A nanobody against a TfoX N-terminal domain

The surface this nanobody covers on its target, a bacterial TfoX N-terminal domain-containing protein, is a helical stretch and the strand beside it. Hydrophobic side chains lie between the two, charged ones line the helix, and the strand offers backbone groups for hydrogen bonding.

Target sequence: MKPNLKNKYLEKIQGIVFDARPRLSSSSHQLEFKNCFGAVAGYLDNQIFITCGKFGLALRLPPKSLDKLFEQRGVKTLKYFKNGHIKKEYAVIPKYLLEDKIGFKKLIDKSILFAKK

Starting nanobody: DVQLVESGGGLVQAGGSLGLSCAASGTISRFNVMGWYRQAPGKQREMVATSARGGTTDYADSAKGRFTISRDNAKNTVYLQMNSLKPEDTAVYYCNYIAYEINKPSQRYWGQGTQVTVSS

The two are predicted to dock like this:
């Protein structure tokens, strides 16, 4: 059975967001998910904080958090396309860090806070 | 559009139990969060419990250990089992449904509410 192409990244990003921060559903902030260059991006009050696509899952983060995060093994810069530009302000989060539930909740909190500024 | 039908409210003695039910119908999104909120006279509406279609649940501190949210995805129905009820649980309980569809803002829907009254 072939997956519905528009649904696989949407299901993944929604699962990750709500597993990490279920209280976003009770928040007064507007959460929405949009297509973005063959990926799906999550927005809070029209500010992007997370994106999911062929590259995996990336968070939009402030410079100090990015500097620290890039010291960890497997963290990569974000390119939406193989020959595209590096998207500043983002880090692609490797699987072992996604699976560190406590650590990932702290990262997504920083991403959410950065989106609200 | 989504329509919500609540049931199960009523009058109960302190220490008793009630089960609430809310069925959603209409255009059901692939991903949604359903839940229960309550509003007591003179107070702001507050979250009681939520259940995402993927299984994640969350509870207000006042509900933990006494209330259990569950859902039946085939029926698009959410349930709230309320045990060890106290007079301060007296409120109108509202079902809430939030649709998260691609390229659209989230859409919130509310039920008409069901009264829960806990006598001392």

Numbering runs sequentially along each chain, without an antibody scheme. The binder's first two loops, CDR1 and CDR2, face the helical stretch, while CDR3 reaches the strand around target Phe33. Every structure and every effect on binding here comes from computation, not experiment. Each mutant is built on and compared with the reference, meaning the best design so far.

With binder arginine 30 changed to tyrosine, the predicted grip on the target neither tightens nor loosens. This CDR1 arginine forms a salt bridge with target Glu11, which the tyrosine only grazes. The charge pair therefore seems dispensable, but the change brings no gain and is not kept.

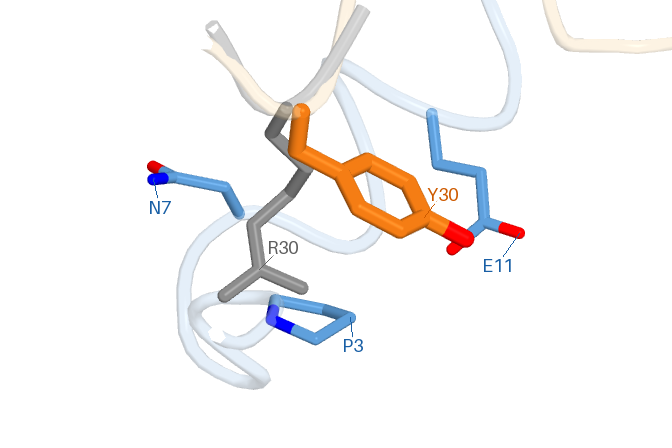
Arginine 30 to tyrosine near target Pro3, Asn7 and Glu11, with the old side chain gray, the new one orange and target residues blue. Here and below, any dashes link polar atoms that lie close in one sampled model; the text follows the consensus of the predictions, so the two can differ.

For tyrosine 100 to leucine in CDR3, the computed binding is far weaker. Binder Tyr100 rests against target Phe18, Leu31 and Phe33, and its backbone hydrogen bonds to Gln14. The mutant cannot be placed reliably on the target. Leucine is hydrophobic too, so this patch probably calls for the reach and flat face of a ring.

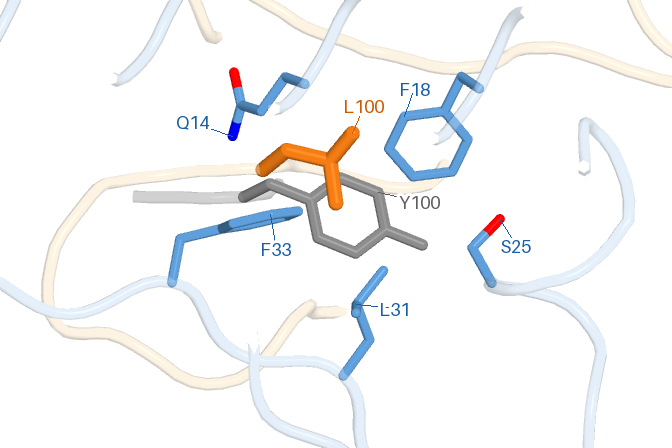
Tyrosine 100 to leucine among target Gln14, Phe18, Leu31 and Phe33.

When tyrosine 100 to methionine and arginine 108 to serine enter the reference together, predicted binding is greatly weakened. CDR3 gives up both the ring and the arginine that hydrogen bonds to the backbone of target Ser25. No dependable complex emerges, and the two effects cannot be separated.

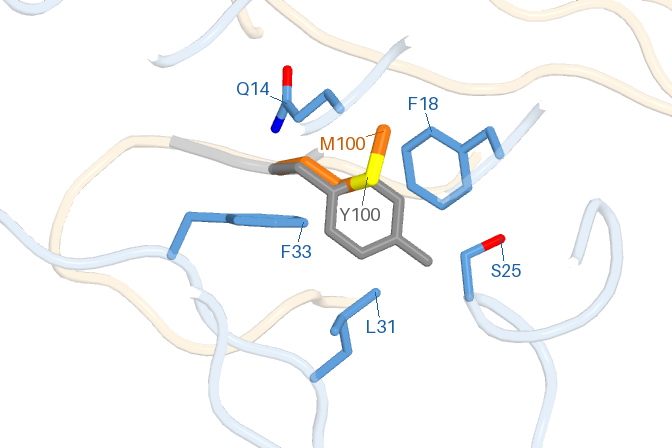
Tyrosine 100 to methionine beside target Phe18, Ser25, Leu31 and Phe33.

Tyrosine 59 to phenylalanine with lysine 104 to methionine gives essentially no change in modelled binding. Binder residue 59, in CDR2, hydrogen bonds to target Arg23 through its backbone, which phenylalanine also does. In CDR3, either side chain at 104 merely brushes target Glu32 and Phe33. Neither change is kept.

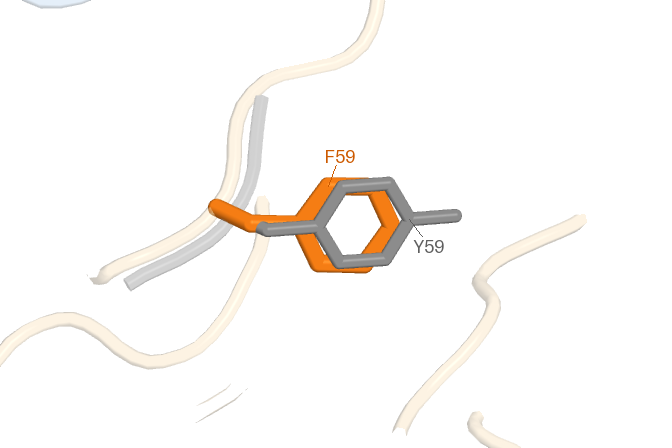
Tyrosine 59 to phenylalanine, with no target residue close enough to draw.

The next change is glutamate 101 to phenylalanine, and the predicted hold is looser. Both residues make only glancing contact from CDR3 with target Phe33, but other contacts shift. Binder Phe31 leaves target Phe18 for Leu10 and Glu11, binder Ile102 picks up target Lys6, and binder Tyr100 loses its bond to target Gln14. A peripheral residue can apparently alter how the loops sit.

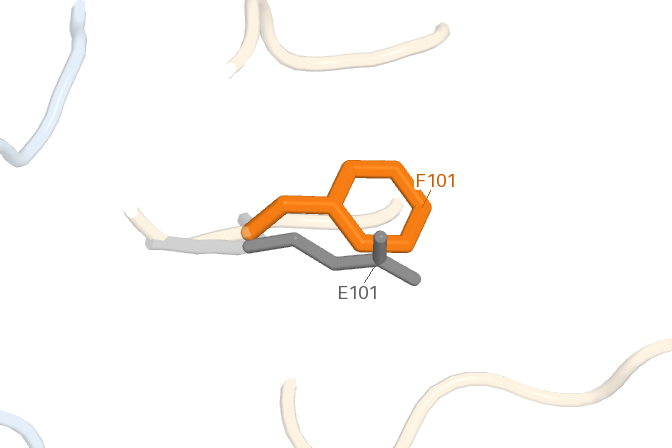
Glutamate 101 to phenylalanine, with no target residue within drawing range.

The mutant carrying threonine 56 to aspartate and asparagine 103 to serine is expected to associate far less readily than the reference. Binder Thr56, in CDR2, lies near target Phe18, Asp19 and Pro22, where a new negative charge might be repelled by Asp19. Binder Asn103 pairs backbone to backbone with target Phe33 and also bonds to the backbone of Asn35, which serine may be too short to reach. With the mutant's placement uncertain, either change could be responsible.

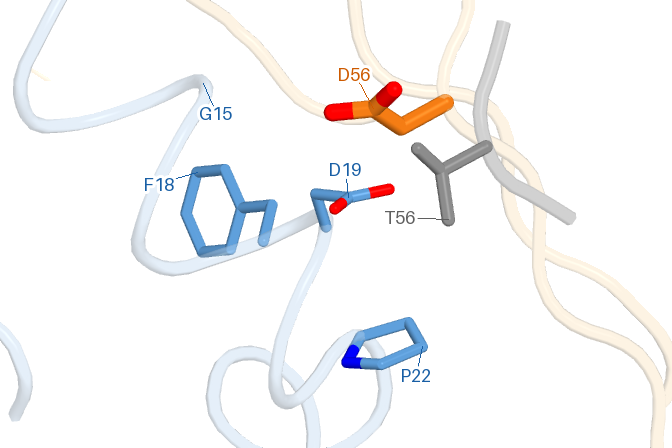
Threonine 56 to aspartate near target Gly15, Phe18, Asp19 and Pro22.

With aspartate 58 to glutamate and lysine 104 to isoleucine, the modelled grip loosens sharply. Binder Asp58, in CDR2, sits against target Pro22 and forms a salt bridge with Arg23, whereas binder Lys104 hardly meets the target. The mutant has no clear bound position. Glutamate may carry the same charge too far out, or branched isoleucine may strain CDR3.

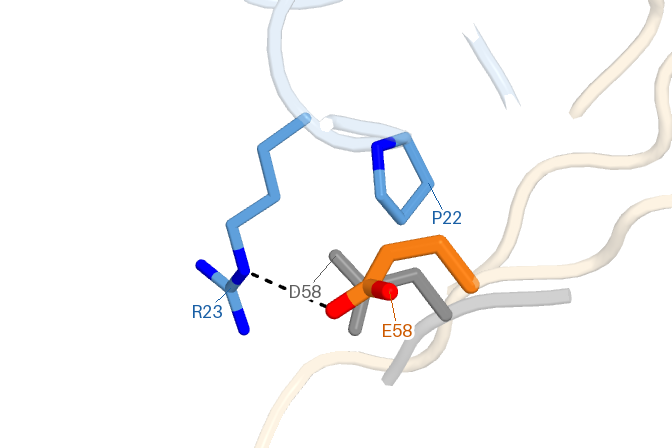
Aspartate 58 to glutamate beside target Pro22 and Arg23.

For lysine 104 to histidine, computed binding is about the same. The binder's histidine gains a hydrogen bond from its backbone to target Glu32, which the lysine only skims. An added bond need not bring a net benefit, and the starting design remains the reference.

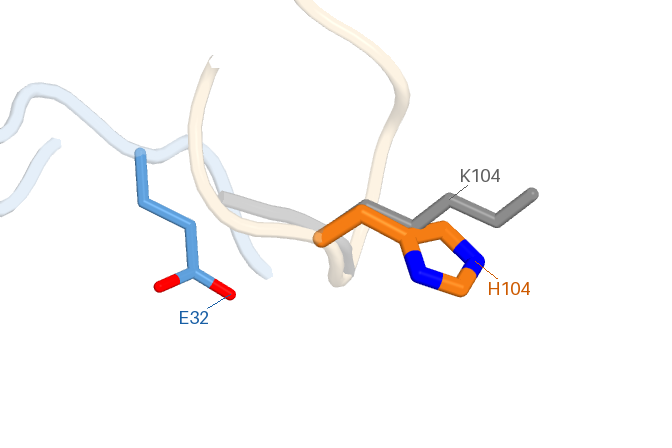
Lysine 104 to histidine next to target Glu32.

When threonine 50 to alanine and tyrosine 100 to aspartate are introduced, predicted binding is much weakened. Binder Thr50, in CDR2, has only marginal contact with target Ser25, while the aspartate puts a charge where the ring meets hydrophobic side chains. No trustworthy complex results. The aspartate is the likelier cause, though this pair cannot establish that.

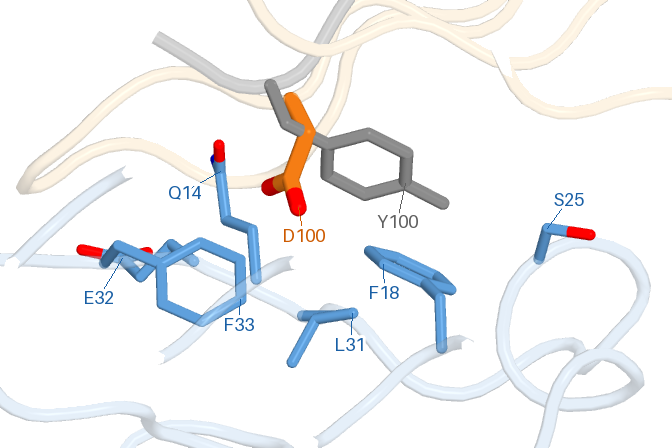
Tyrosine 100 to aspartate, laid onto the reference pose, near target Phe18, Leu31, Glu32 and Phe33.

Tyrosine 100 to phenylalanine makes a worse binder in the prediction. The ring still meets target Phe18 and Leu31 and adds Ser25, but the Phe33 contact and the backbone bond to Gln14 disappear. A new bond from binder Arg108 to the backbone of target Ser27 does not compensate. The loss is milder than with leucine, suggesting that the ring does much of the work and the hydroxyl helps position it.

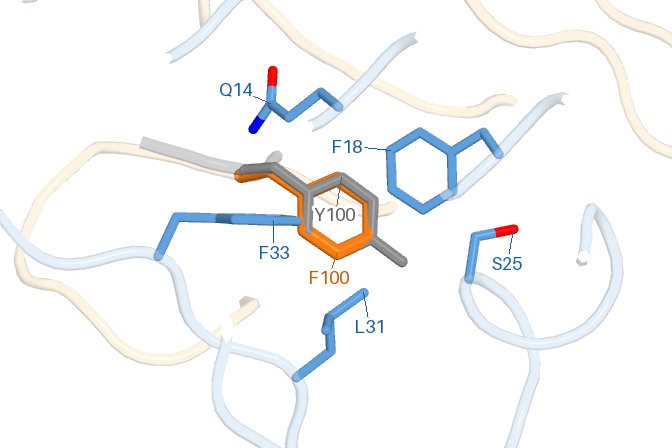
Tyrosine 100 to phenylalanine among target Gln14, Phe18, Ser25, Leu31 and Phe33.

The changes are now isoleucine 102 to valine and asparagine 103 to glutamine, and the computed hold is far looser. Binder Ile102 nestles among target Leu10, Phe33, Lys34, Asn35 and Val40. Valine may underfill that site, and glutamine may overshoot the backbone of Asn35, but there is no reliable structure to decide between them.

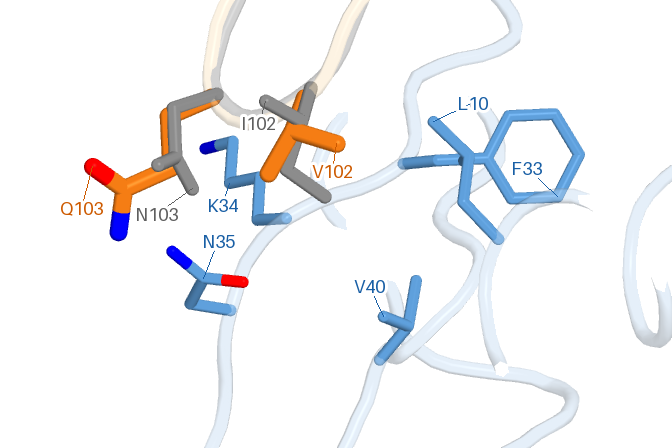
Isoleucine 102 to valine and asparagine 103 to glutamine by target Leu10, Phe33, Asn35 and Val40.

With asparagine 103 to tyrosine and lysine 104 to asparagine, the binder is predicted to associate much less readily. It finds no convincing position on the target. A bulky ring plausibly disrupts the close pairing with target Phe33 and Asn35, although the change at 104 may contribute.

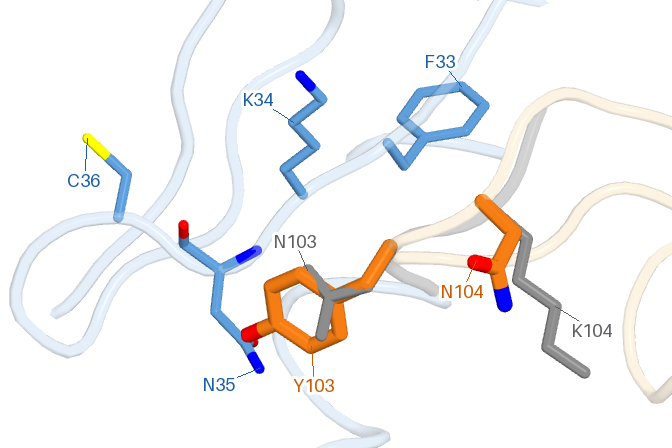
Asparagine 103 to tyrosine and lysine 104 to asparagine, overlaid on the reference pose, along target Phe33 to Cys36.

After phenylalanine 31 to asparagine and isoleucine 102 to phenylalanine, the expected grip loosens greatly. CDR1 loses the ring that lies against target Gln14 and Phe18, while CDR3 gains one that may crowd the site around target Leu10 and Val40. Either could explain why the mutant's placement is unresolved.

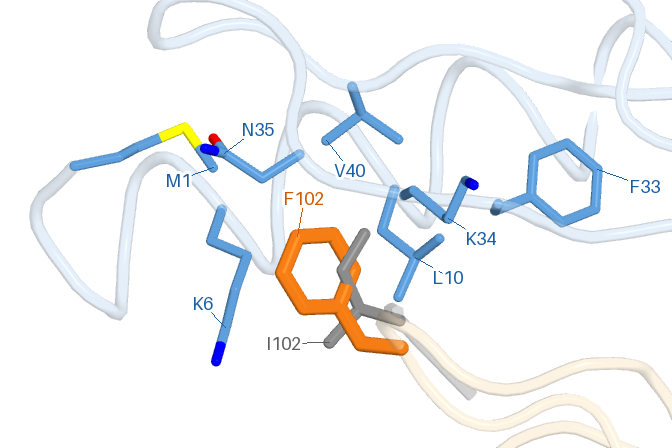
Isoleucine 102 to phenylalanine among target Lys6, Leu10, Phe33, Asn35 and Val40.

For tyrosine 100 to phenylalanine with asparagine 103 to proline, computed binding is far weaker. No secure complex is found, and since phenylalanine alone costs less, proline evidently adds damage. It has neither a backbone amide hydrogen nor a polar side chain, so it is probably a poor partner for the target strand.

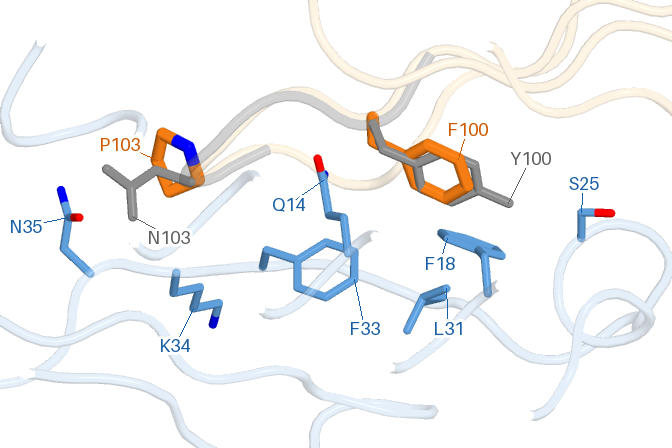
Tyrosine 100 to phenylalanine and asparagine 103 to proline, laid onto the reference pose, near target Phe18, Phe33 and Asn35.

When tyrosine 100 to aspartate is introduced alone, predicted binding is severely weakened. This change is enough to leave the bound position undefined, without the alanine at 50. A short, charged side chain presumably cannot cover target Phe18, Leu31 and Phe33, and is costly to remove from water.

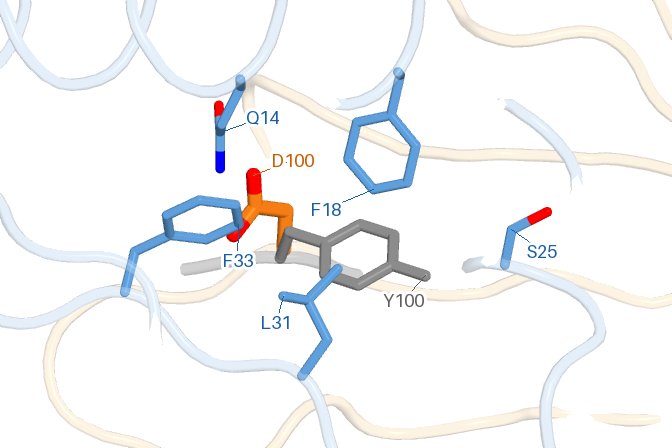
Tyrosine 100 to aspartate, overlaid on the reference pose, among target Gln14, Phe18, Leu31 and Phe33.

Isoleucine 102 to methionine gives a better predicted binder. Methionine keeps the contacts with target Leu10, Lys34, Asn35 and Val40 and trades Phe33 for Asn7, while binder Arg30 now leans on target Lys6. A longer, flexible hydrophobic chain seems to follow this surface better than a branched one. This mutant becomes the reference.

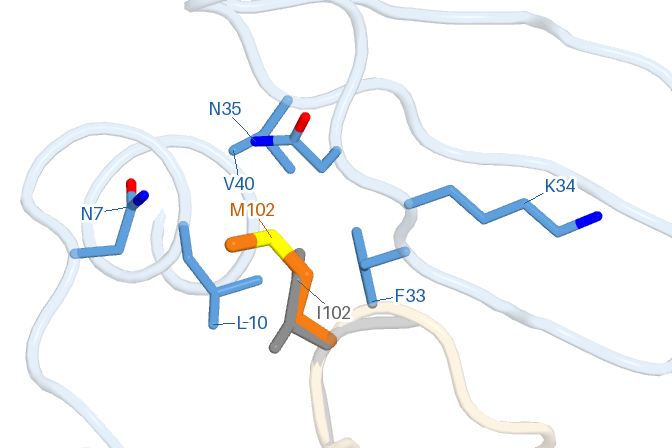
Isoleucine 102 to methionine among target Asn7, Leu10, Phe33, Lys34, Asn35 and Val40.

Next come proline 105 to valine and serine 106 to tyrosine, and the modelled hold is far looser. In the new reference, binder Pro105 skims target Gln30 and Glu32, and binder Ser106 hydrogen bonds to Gln30. The mutant cannot be positioned with confidence. Losing proline may relax the CDR3 loop, or tyrosine may lack room, and both changes are dropped.

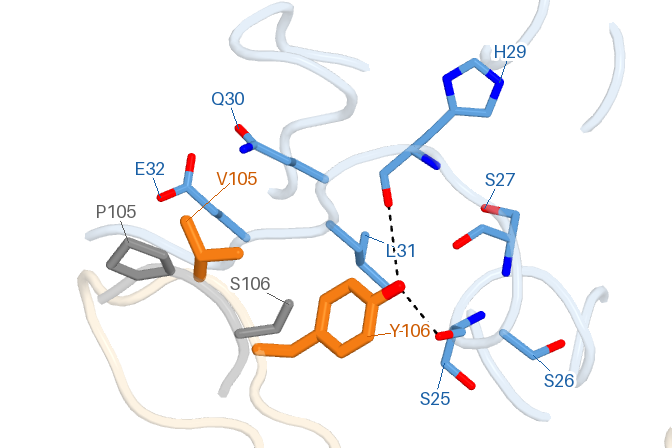
Proline 105 to valine and serine 106 to tyrosine near target Ser25, Gln30, Leu31 and Glu32.

The mutant with valine 33 to isoleucine and arginine 53 to threonine is expected to associate more readily than the reference. In CDR1, isoleucine meets target Phe18 and Ser25 just as valine does, and neither residue at 53, in CDR2, has a lasting target contact. Binder Ile98 loses its contact with target Ser25, and binder Ser106 its bond to target Gln30. The contacts do not explain the gain. Both changes join Met102 in the reference.

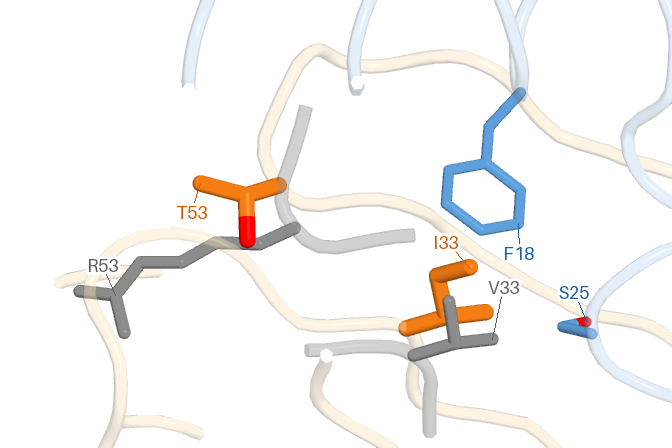
Valine 33 to isoleucine and arginine 53 to threonine, with target Phe18 and Ser25.

With alanine 52 to threonine and serine 106 to alanine, the predicted grip tightens. Thr52 brings this CDR2 position just within reach of target Phe18, and binder Ala106 brushes target Leu31 but no longer Gln30. Binder Arg30 and Phe31 gain packing against target Glu11 and Gly15, respectively. Meanwhile binder Ile33 parts from target Ser25, framework Tyr37 parts from target Ser26, and binder Tyr100 loses its bond to target Gln14. The binder seems to settle differently, though neither change can be credited alone. Both are kept.

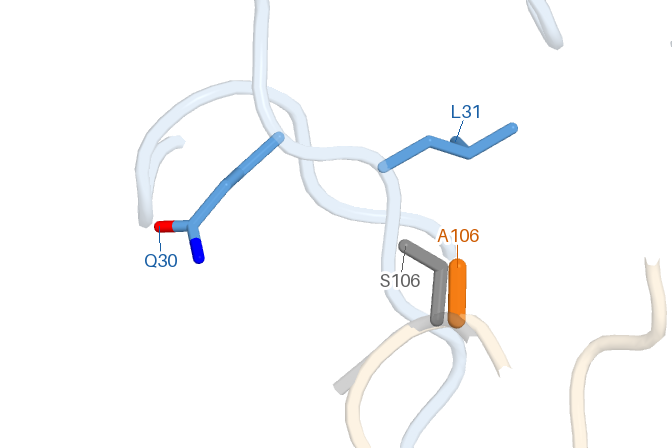
Serine 106 to alanine beside target Gln30 and Leu31.

This mutant is the best design overall, carrying Ile33, Thr52, Thr53, Met102 and Ala106. It is predicted to bind far better than the start, and its interface is modelled with confidence.

Final sequence: DVQLVESGGGLVQAGGSLGLSCAASGTISRFNIMGWYRQAPGKQREMVATSTTGGTTDYADSAKGRFTISRDNAKNTVYLQMNSLKPEDTAVYYCNYIAYEMNKPAQRYWGQGTQVTVSS

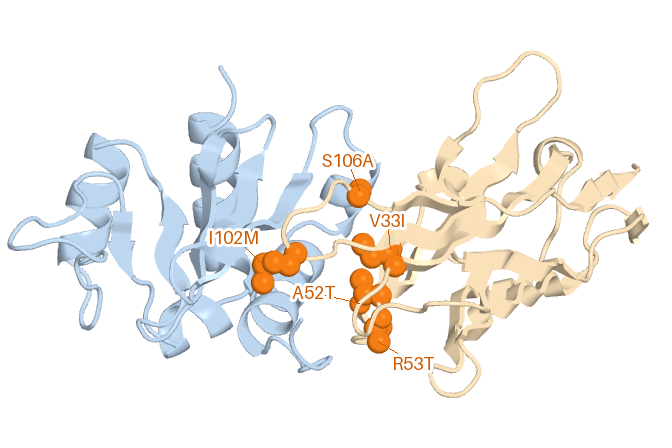
The final complex, with the target pale blue, the binder pale orange and side chains that differ from the start as orange spheres.

The predictions favor a binder anchored through CDR3. Position 100 prefers tyrosine against target Phe18, Leu31 and Phe33, although its backbone bond to Gln14 is expendable. Position 102 suits a flexible hydrophobic chain near target Leu10 and Val40, methionine being the only gain traced to a single change. Asparagine at 103 pairs with the target strand, and every mutant replacing it fares much worse, though each carries a second change.

Along the helical stretch, the favored design keeps binder Phe31 and Ile33 on target Phe18, binder Thr56 bonded to target Asp19, and binder Asp58 paired with target Arg23, while binder Ile98 and Arg108 meet target Ser25. Binder positions 30 and 104 tolerate some variety. The predictions argue against leucine or a negative charge at 100, phenylalanine at 101 and proline at 103. Less certainly, because the evidence comes from paired changes, they also discourage a smaller or aromatic residue at 102, a longer acid at 58 and a bulky side chain at 106.